The target is a type II toxin-antitoxin system death-on-curing family toxin from Enterobacteriaceae.

Target sequence: MRHISPEELIALHDANINRYGGLPGMSDPGRAEAIIGRVQASVAYEEITDLFEVSATYLVATARGHIFNDANKRTALNSALLFLRRNGVQV

Starting nanobody, numbered sequentially along the chain: QVQLQESGGGLVQPGGSLRLSCAASGRIPDGGVMSWFRQAPGKEREFVAVAVWEFGIKFYADSVQGRFTVSRDDAKNTVYLQMNSLKPEDTAVYYCAILVFDEDFFGTRYWGQGTQVTVSA

Predicted complex (target, then binder):
């Protein structure tokens, strides 16, 4: 299973801000690393092996984790879809 | 801690329909991830469907896409799996599960006990 890195999440967010506008940046330093780390820890600890469940975990944590100043829901969707595509799911 | 109990399984002919229920002992969180799995005899448990109700997101396994639908009744703390156009290959014990997130976004998964679905000519 190939996960999403905090750097990739930030890149997805930057692309959303560039395309649709909004306030750039994280709500506080290191937030992307913290939330992505917790997603991956949850997946490992609960032994979640289904790609759609893992994708939904990225969706919820990114959308609700207040990682960025704007575009959290759009970035959450992008990360969930990127995770599925990276792991061979056609979306 | 959430306790889940599936019901609504039974014997049905090919082409028939069943609706499974997954009743929760407590309130189902809006941000939780609800899943359905199934396990046929001698096979590994396989994914059927997942829903994140807060975001209107639902995914289905290719083998059930277009035939199965998830829904929720908040008043009853119950999630449903509507199964239409059933096939013998759908024969399995069906499980619901919920992944619940704490304030730090650690997920904990709770499983139901299972309900048998048998599709037989």

All structures and binding outcomes here were computed predictions, not laboratory measurements.

## Round 1: E54R

E54R, in the binder's CDR2, was predicted to be strongly deleterious. E54 had formed a salt bridge with target R64, whereas the mutant could not be placed reliably on the target. Arginine probably turned an attraction between opposite charges into repulsion. The starting sequence remained the working design.

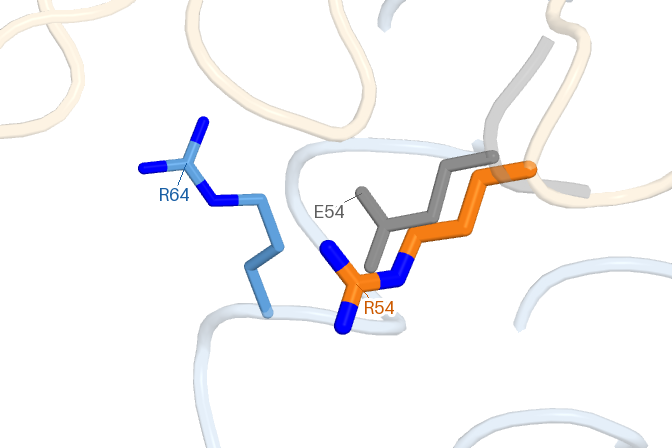
E54R beside target R64, with the old side chain in gray, the new one in orange and the target residue in blue. Dashes in these pictures mark polar contacts in a single prediction; the text goes by what most predictions agree on, which may be fewer bonds.

## Round 2: I57V/G107A

The pair I57V/G107A was predicted to stabilize the complex. In CDR2, valine kept isoleucine's contact with target L59. In CDR3, alanine kept glycine's backbone hydrogen bond to target S42. Binder V52 also gained contact with target A56. Alanine may have stiffened the loop, but neither mutation could be credited alone. Both entered the working design.

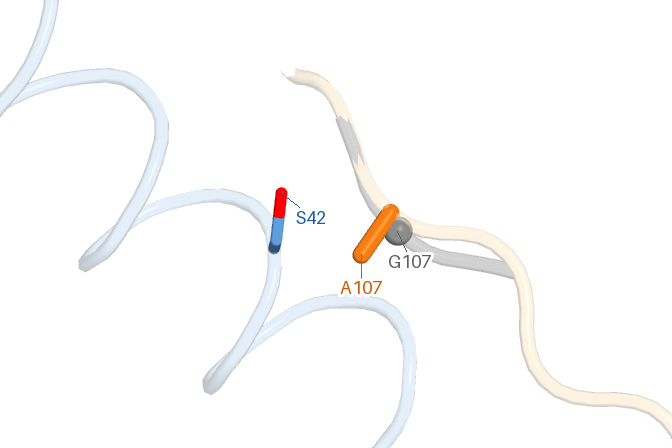
G107A and target S42.

## Round 3: F105L

With F105L in CDR3, the nanobody was expected to be a stronger binder. The phenylalanine had rested against target I35, R64 and G65, while leucine sat against A61 and R64. A smaller, more flexible hydrophobic group may have fitted this helical surface more comfortably than a rigid ring. The mutation was kept.

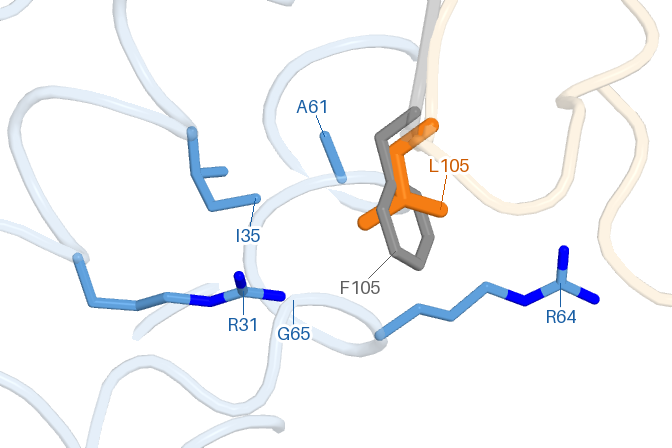
F105L among target R31, I35, A61, R64 and G65.

## Round 4: S35H/F106R

S35H/F106R was predicted to be deleterious. Histidine in CDR1 stayed against target E53, as serine had. In CDR3, F106 had lain against target R38, but arginine only grazed R38 and S42. Replacing a ring with a positive charge beside another arginine was a plausible cause, although the bulkier histidine could also have contributed. Both were discarded.

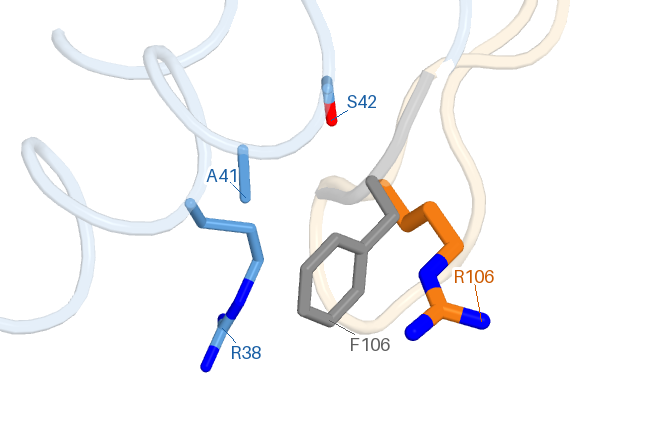
F106R near target R38, A41 and S42.

## Round 5: L99Q

The CDR3 mutation L99Q was predicted to be beneficial. Leucine had offered only nonpolar contact with target I48. Glutamine preserved that contact and added hydrogen bonds to target T57 and the backbone of E53, suggesting that its amide satisfied polar groups that leucine could not. Elsewhere, binder F59 reached target L81 and binder T108 met target E46. Q99 joined the working design.

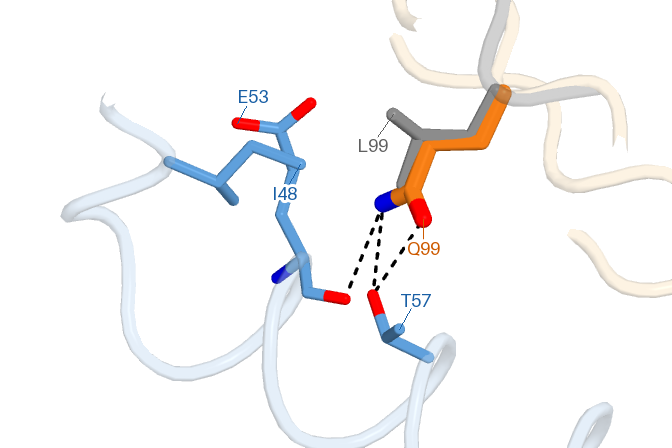
L99Q with target I48, E53 and T57.

## Round 6: R109N

R109N in CDR3 was predicted to destabilize the complex severely. Arginine had formed a salt bridge with target E53, lain along I48 and hydrogen bonded to the backbone of E46 and E47. Asparagine kept the bond from its own backbone to target E46 and made a hydrogen bond to E53, but lost the rest. Binder Q99 also left target I48, and binder F59 left target L81. This acidic patch apparently needed arginine's reach and charge, so R109 stayed.

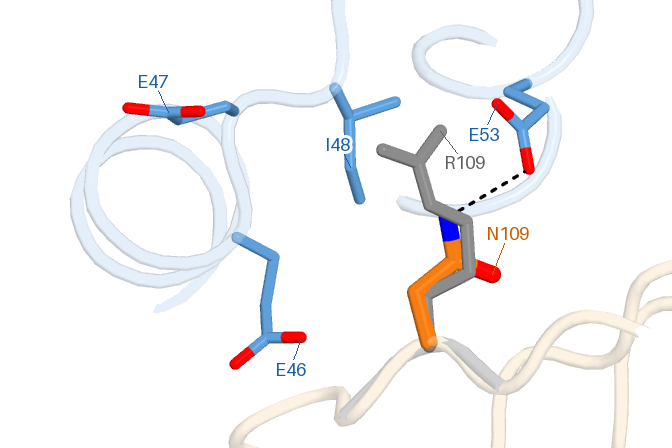
R109N with target E46, E47, I48 and E53.

## Round 7: Q99G/R109L

The Q99G/R109L mutant was expected to be a much weaker binder. No trustworthy binding arrangement emerged. Glycine removed the side chain that had hydrogen bonded to target E53 and T57, and leucine could not reproduce arginine's salt bridge to E53 or its hydrogen bonds to the E46 and E47 backbone. Their separate costs were unknown, and neither was adopted.

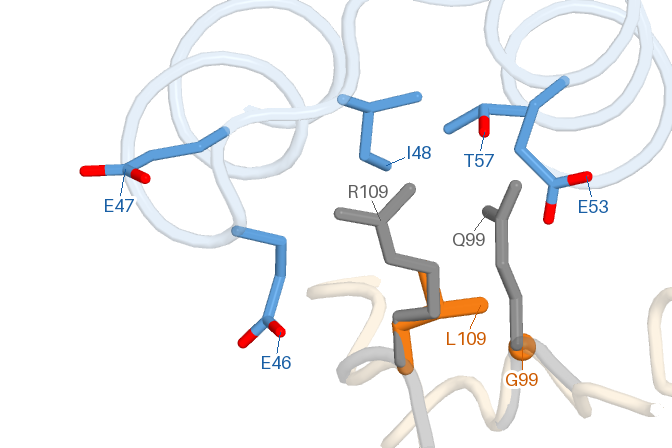
Q99G/R109L with target E46, E47, I48, E53 and T57.

## Round 8: T108H

T108H in CDR3 was predicted to be neutral. Threonine had rested against target E46, which histidine only brushed, and a backbone hydrogen bond from binder G31 to target R64 disappeared. Neither contact seemed to matter much. The working design kept T108.

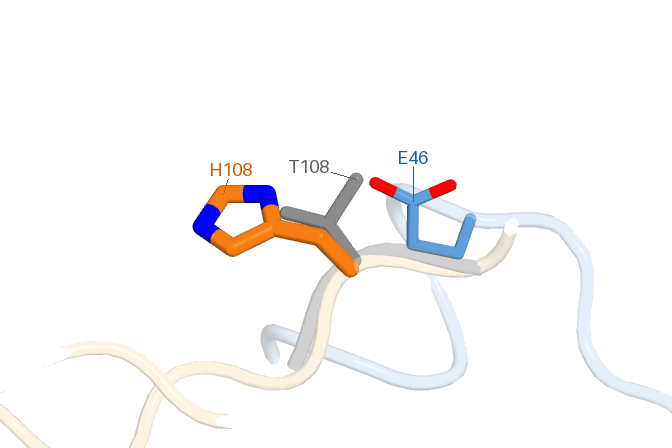
T108H next to target E46.

## Round 9: D104W

Predicted stability was essentially unchanged by D104W in CDR3. Both aspartate and tryptophan hydrogen bonded to target R38 through their backbone, which probably explained why such different side chains were interchangeable. With no gain, D104 was retained.

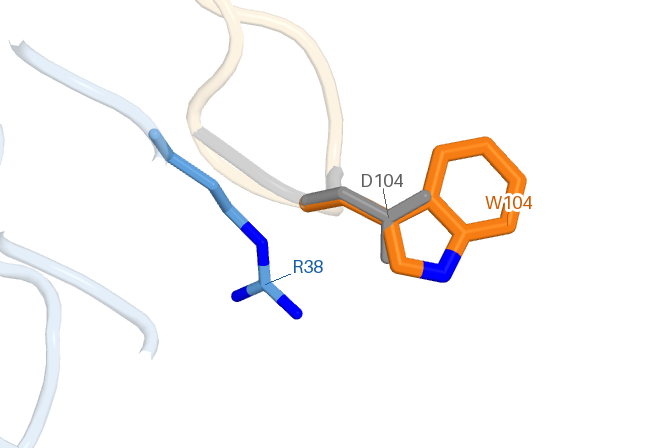
D104W next to target R38.

## Round 10: F101Q

F101Q, also in CDR3, was predicted to be highly deleterious. The ring had covered target T57 and V60, while glutamine reached only V60. The binder also lost the G31 bond to target R64 and the F59 contact with target L81. A flexible, polar side chain was probably a poor cover for this largely nonpolar helix face. F101 stayed.

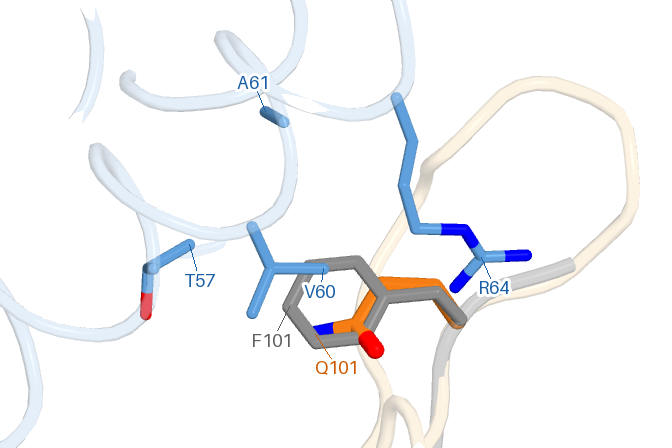
F101Q with target T57, V60, A61 and R64.

## Round 11: S35R

S35R in CDR1 was predicted to destabilize the complex greatly. Serine had only skimmed target E53. Arginine formed a salt bridge with target D50 and contacted F52, but the whole binder shifted. Framework residue F37 lost target D50 and E53, and framework F47 lost D50.

New contacts, including a salt bridge from binder E54 to target R64, did not compensate. There was apparently too little room for arginine in the original arrangement, and it was rejected.

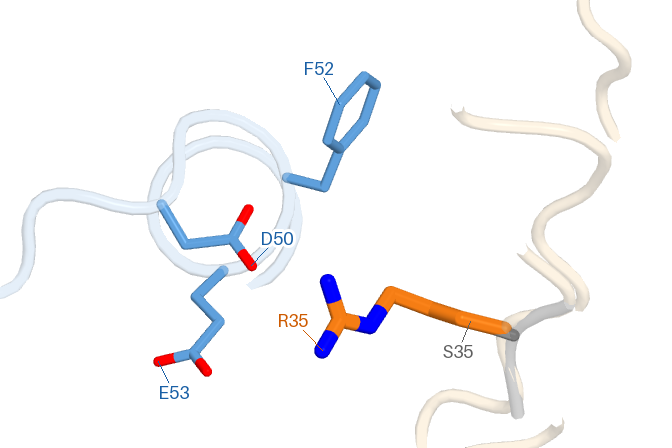
S35R near target D50, F52 and E53, with the old binder superimposed on the new pose.

## Round 12: L105G

L105G was expected to give a weaker binder. Leucine had fitted against target A61 and R64, whereas glycine made only glancing contact with R38, S42 and A61. Other contacts rearranged, with binder F101 gaining target A61 and binder F55 losing target V60. Glycine probably left space unfilled and loosened the loop. Taken with round 3, this suggested that a medium-sized hydrophobic residue suited the position. L105 was retained.

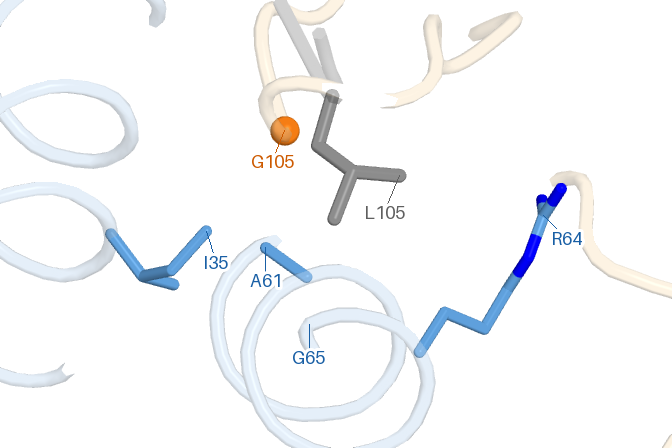
L105G with target I35, A61, R64 and G65.

## Round 13: F59M

In CDR2, F59M was predicted to be roughly neutral. Phenylalanine had touched target F52, L81 and L84, and methionine kept only F52. The bond from binder G31 to target R64 was also lost. Hydrophobic contact with target F52 may have been enough at this position. The mutation was not carried forward.

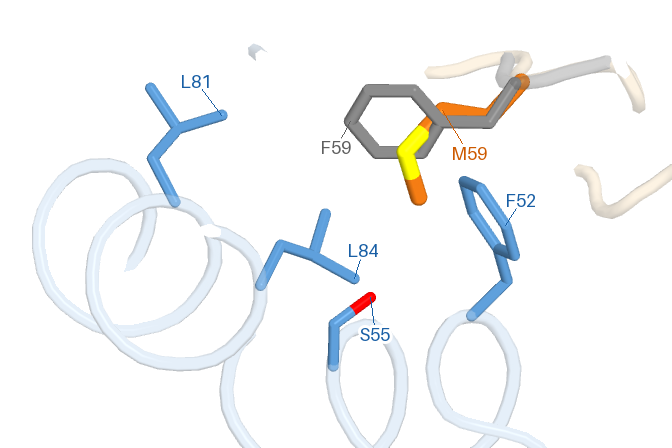
F59M with target F52, S55, L81 and L84.

## Round 14: T108L

T108L was predicted to neither stabilize nor destabilize the complex appreciably. Like histidine, leucine made less contact with target E46 than threonine had. Binder V52 and F106 picked up target A56 and A41, respectively, while binder F59 lost target L81. Position 108 again looked tolerant, and the working design was unchanged.

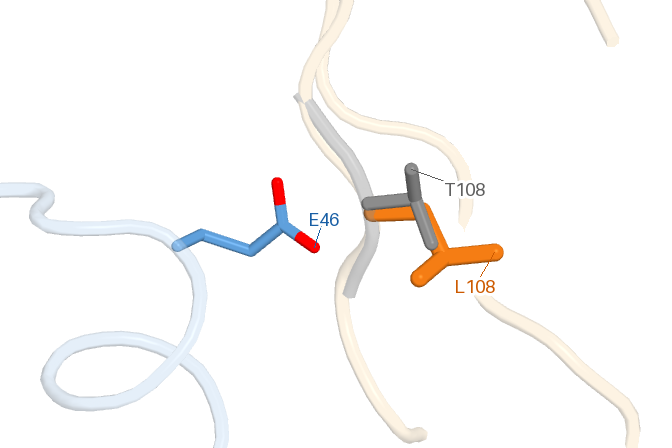
T108L beside target E46.

## Round 15: F106W

The F106W mutant was expected to bind about as well as the working design. Phenylalanine had contacted target R38, and the larger tryptophan extended across A41, S42 and Y45 as well. However, neighboring binder A107 lost its backbone hydrogen bond to target S42, which may have offset the extra coverage. F106 stayed.

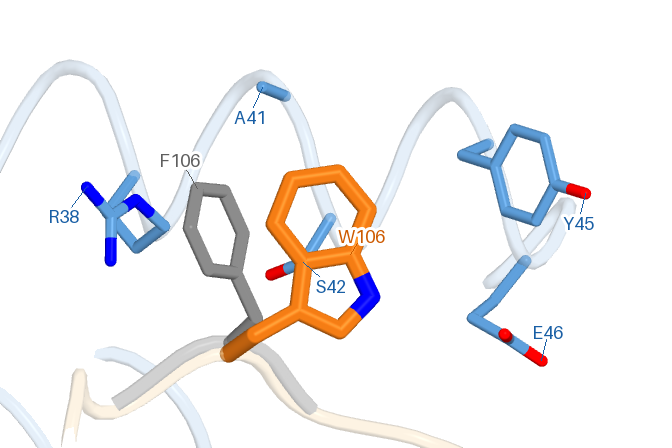
F106W with target R38, A41, S42, Y45 and E46.

## Round 16: S35K

A large deleterious effect was predicted for S35K. Lysine replaced serine's marginal contact with a salt bridge to target E53, but binder F37 lost target D50, and the G31 and F59 contacts with target R64 and L81 also went. As with arginine, crowding probably outweighed the new charge pair. Lysine may also have competed with binder R109 for target E53. Serine was kept.

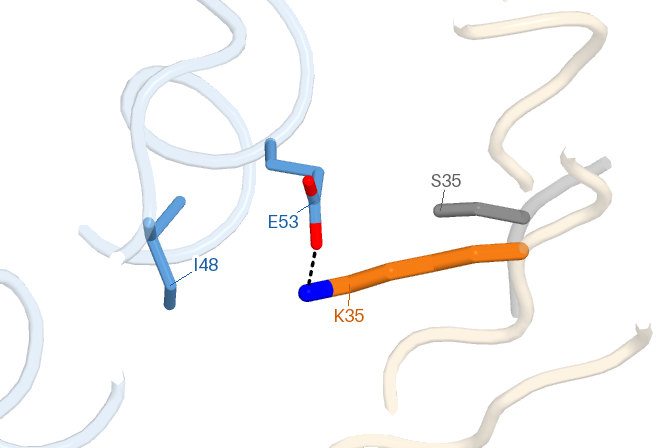
S35K near target I48 and E53.

## Round 17: V33I/A107G

Together, V33I/A107G were predicted to destabilize the complex. In CDR1, valine had contacted target A56, and isoleucine added T57 and V60. Restoring glycine at 107 preserved the backbone hydrogen bond to target S42. Among other changes, binder Q99 lost target I48. Either crowding by isoleucine or a looser CDR3 could have been responsible, and both mutations were dropped.

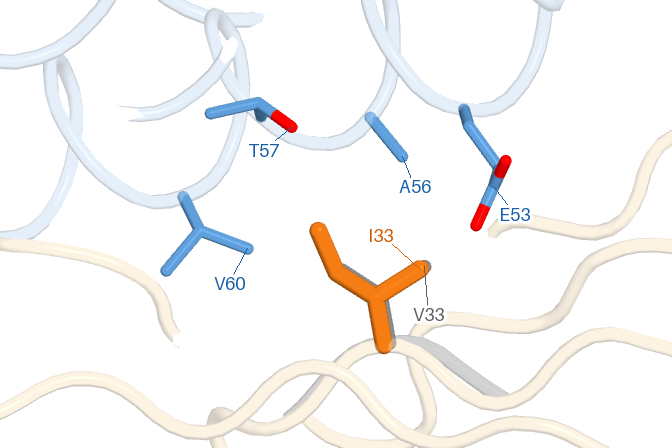
V33I with target E53, A56, T57 and V60.

## Round 18: G32N

G32N in CDR1 was predicted to be beneficial. Neither glycine nor asparagine made lasting contact with the target, so direct interactions did not explain the result. Nearby, the binder's E54 salt bridge to target R64 returned as the G31 backbone bond to R64 disappeared, and binder V52 regained target A56. Asparagine may have altered the shape of CDR1 and helped position CDR2. It became part of the working design.

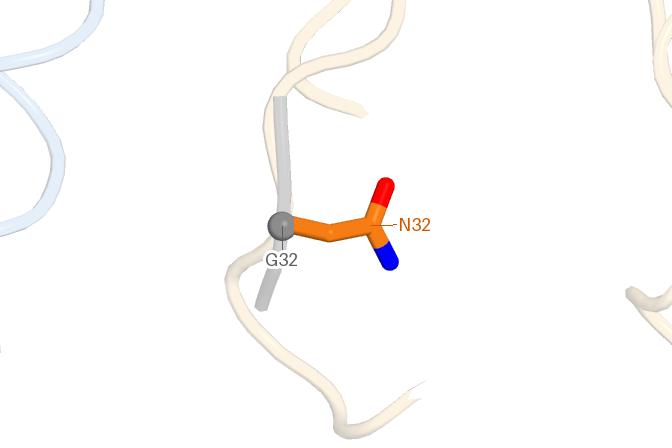
G32N, with no target residue close enough to be drawn.

## Round 19: T108S

T108S was predicted to have a neutral effect. By this point threonine only grazed target E46, and serine did the same. Binder V52 lost contact with target A56 at no evident cost. T108 was retained.

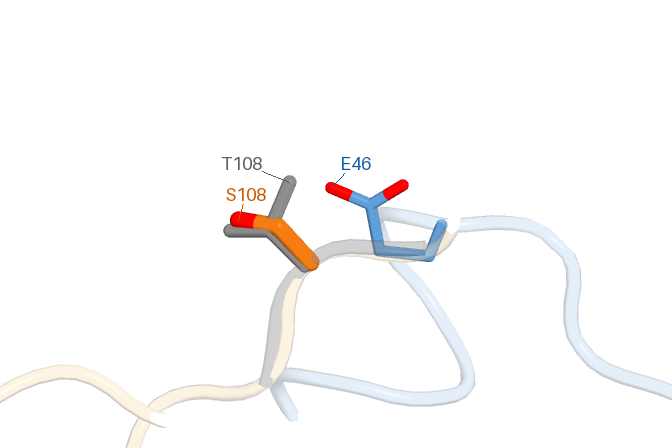
T108S alongside target E46.

## The final design and what the target favors

The best design overall came from round 18 and carried G32N/I57V/L99Q/F105L/G107A. It was expected to be a much stronger binder than the starting nanobody, and its interface was modelled with confidence.

Final sequence: QVQLQESGGGLVQPGGSLRLSCAASGRIPDGNVMSWFRQAPGKEREFVAVAVWEFGVKFYADSVQGRFTVSRDDAKNTVYLQMNSLKPEDTAVYYCAIQVFDEDLFATRYWGQGTQVTVSA

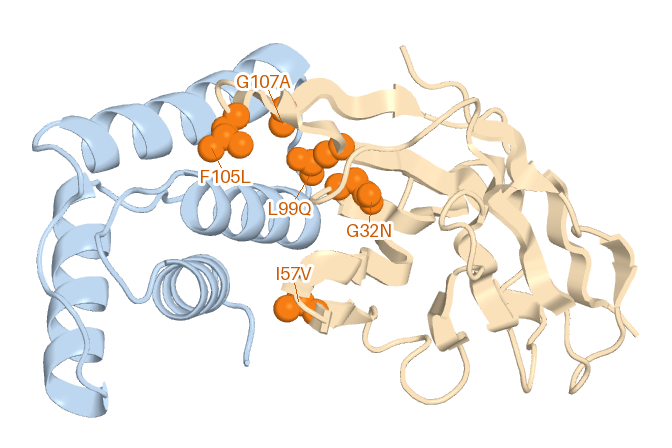
The final complex, with the target in pale blue, the binder in pale orange and the side chains that differ from the start as orange spheres.

The predictions favored long, polar side chains around target E46, E47, I48, E53 and T57. Binder R109 supplied a positive charge for E53 and reached the backbone of the target loop, while binder Q99 combined contact with I48 and hydrogen bonds to E53 and T57. On the other side of the site, they favored an acidic residue at binder position 54, facing target R64.

Between these polar sites, the predictions favored hydrophobic groups of suitable size: an aromatic ring at binder position 101 over target T57 and V60, and leucine at 105 against target A61 and R64. Binder V33, V52, F55 and V57 covered the target helix from A56 to A63, and framework F37 and F47 sat around target D50, F52 and E53, although these residues were never mutated individually.

Several binder positions were more forgiving. Position 59 accepted phenylalanine or methionine, 106 accepted phenylalanine or tryptophan, and 104 and 108 tolerated every replacement tried. Away from the contact surface, asparagine was preferred to glycine at 32.

The changes to avoid, by these predictions, were reversing the charge at binder position 54, swapping R109 for a short neutral residue, making 101 polar, stripping the side chain from 105, and replacing the small serine at 35 with a long basic residue. An added salt bridge or a wider contact patch did not help when it came at the expense of neighboring interactions.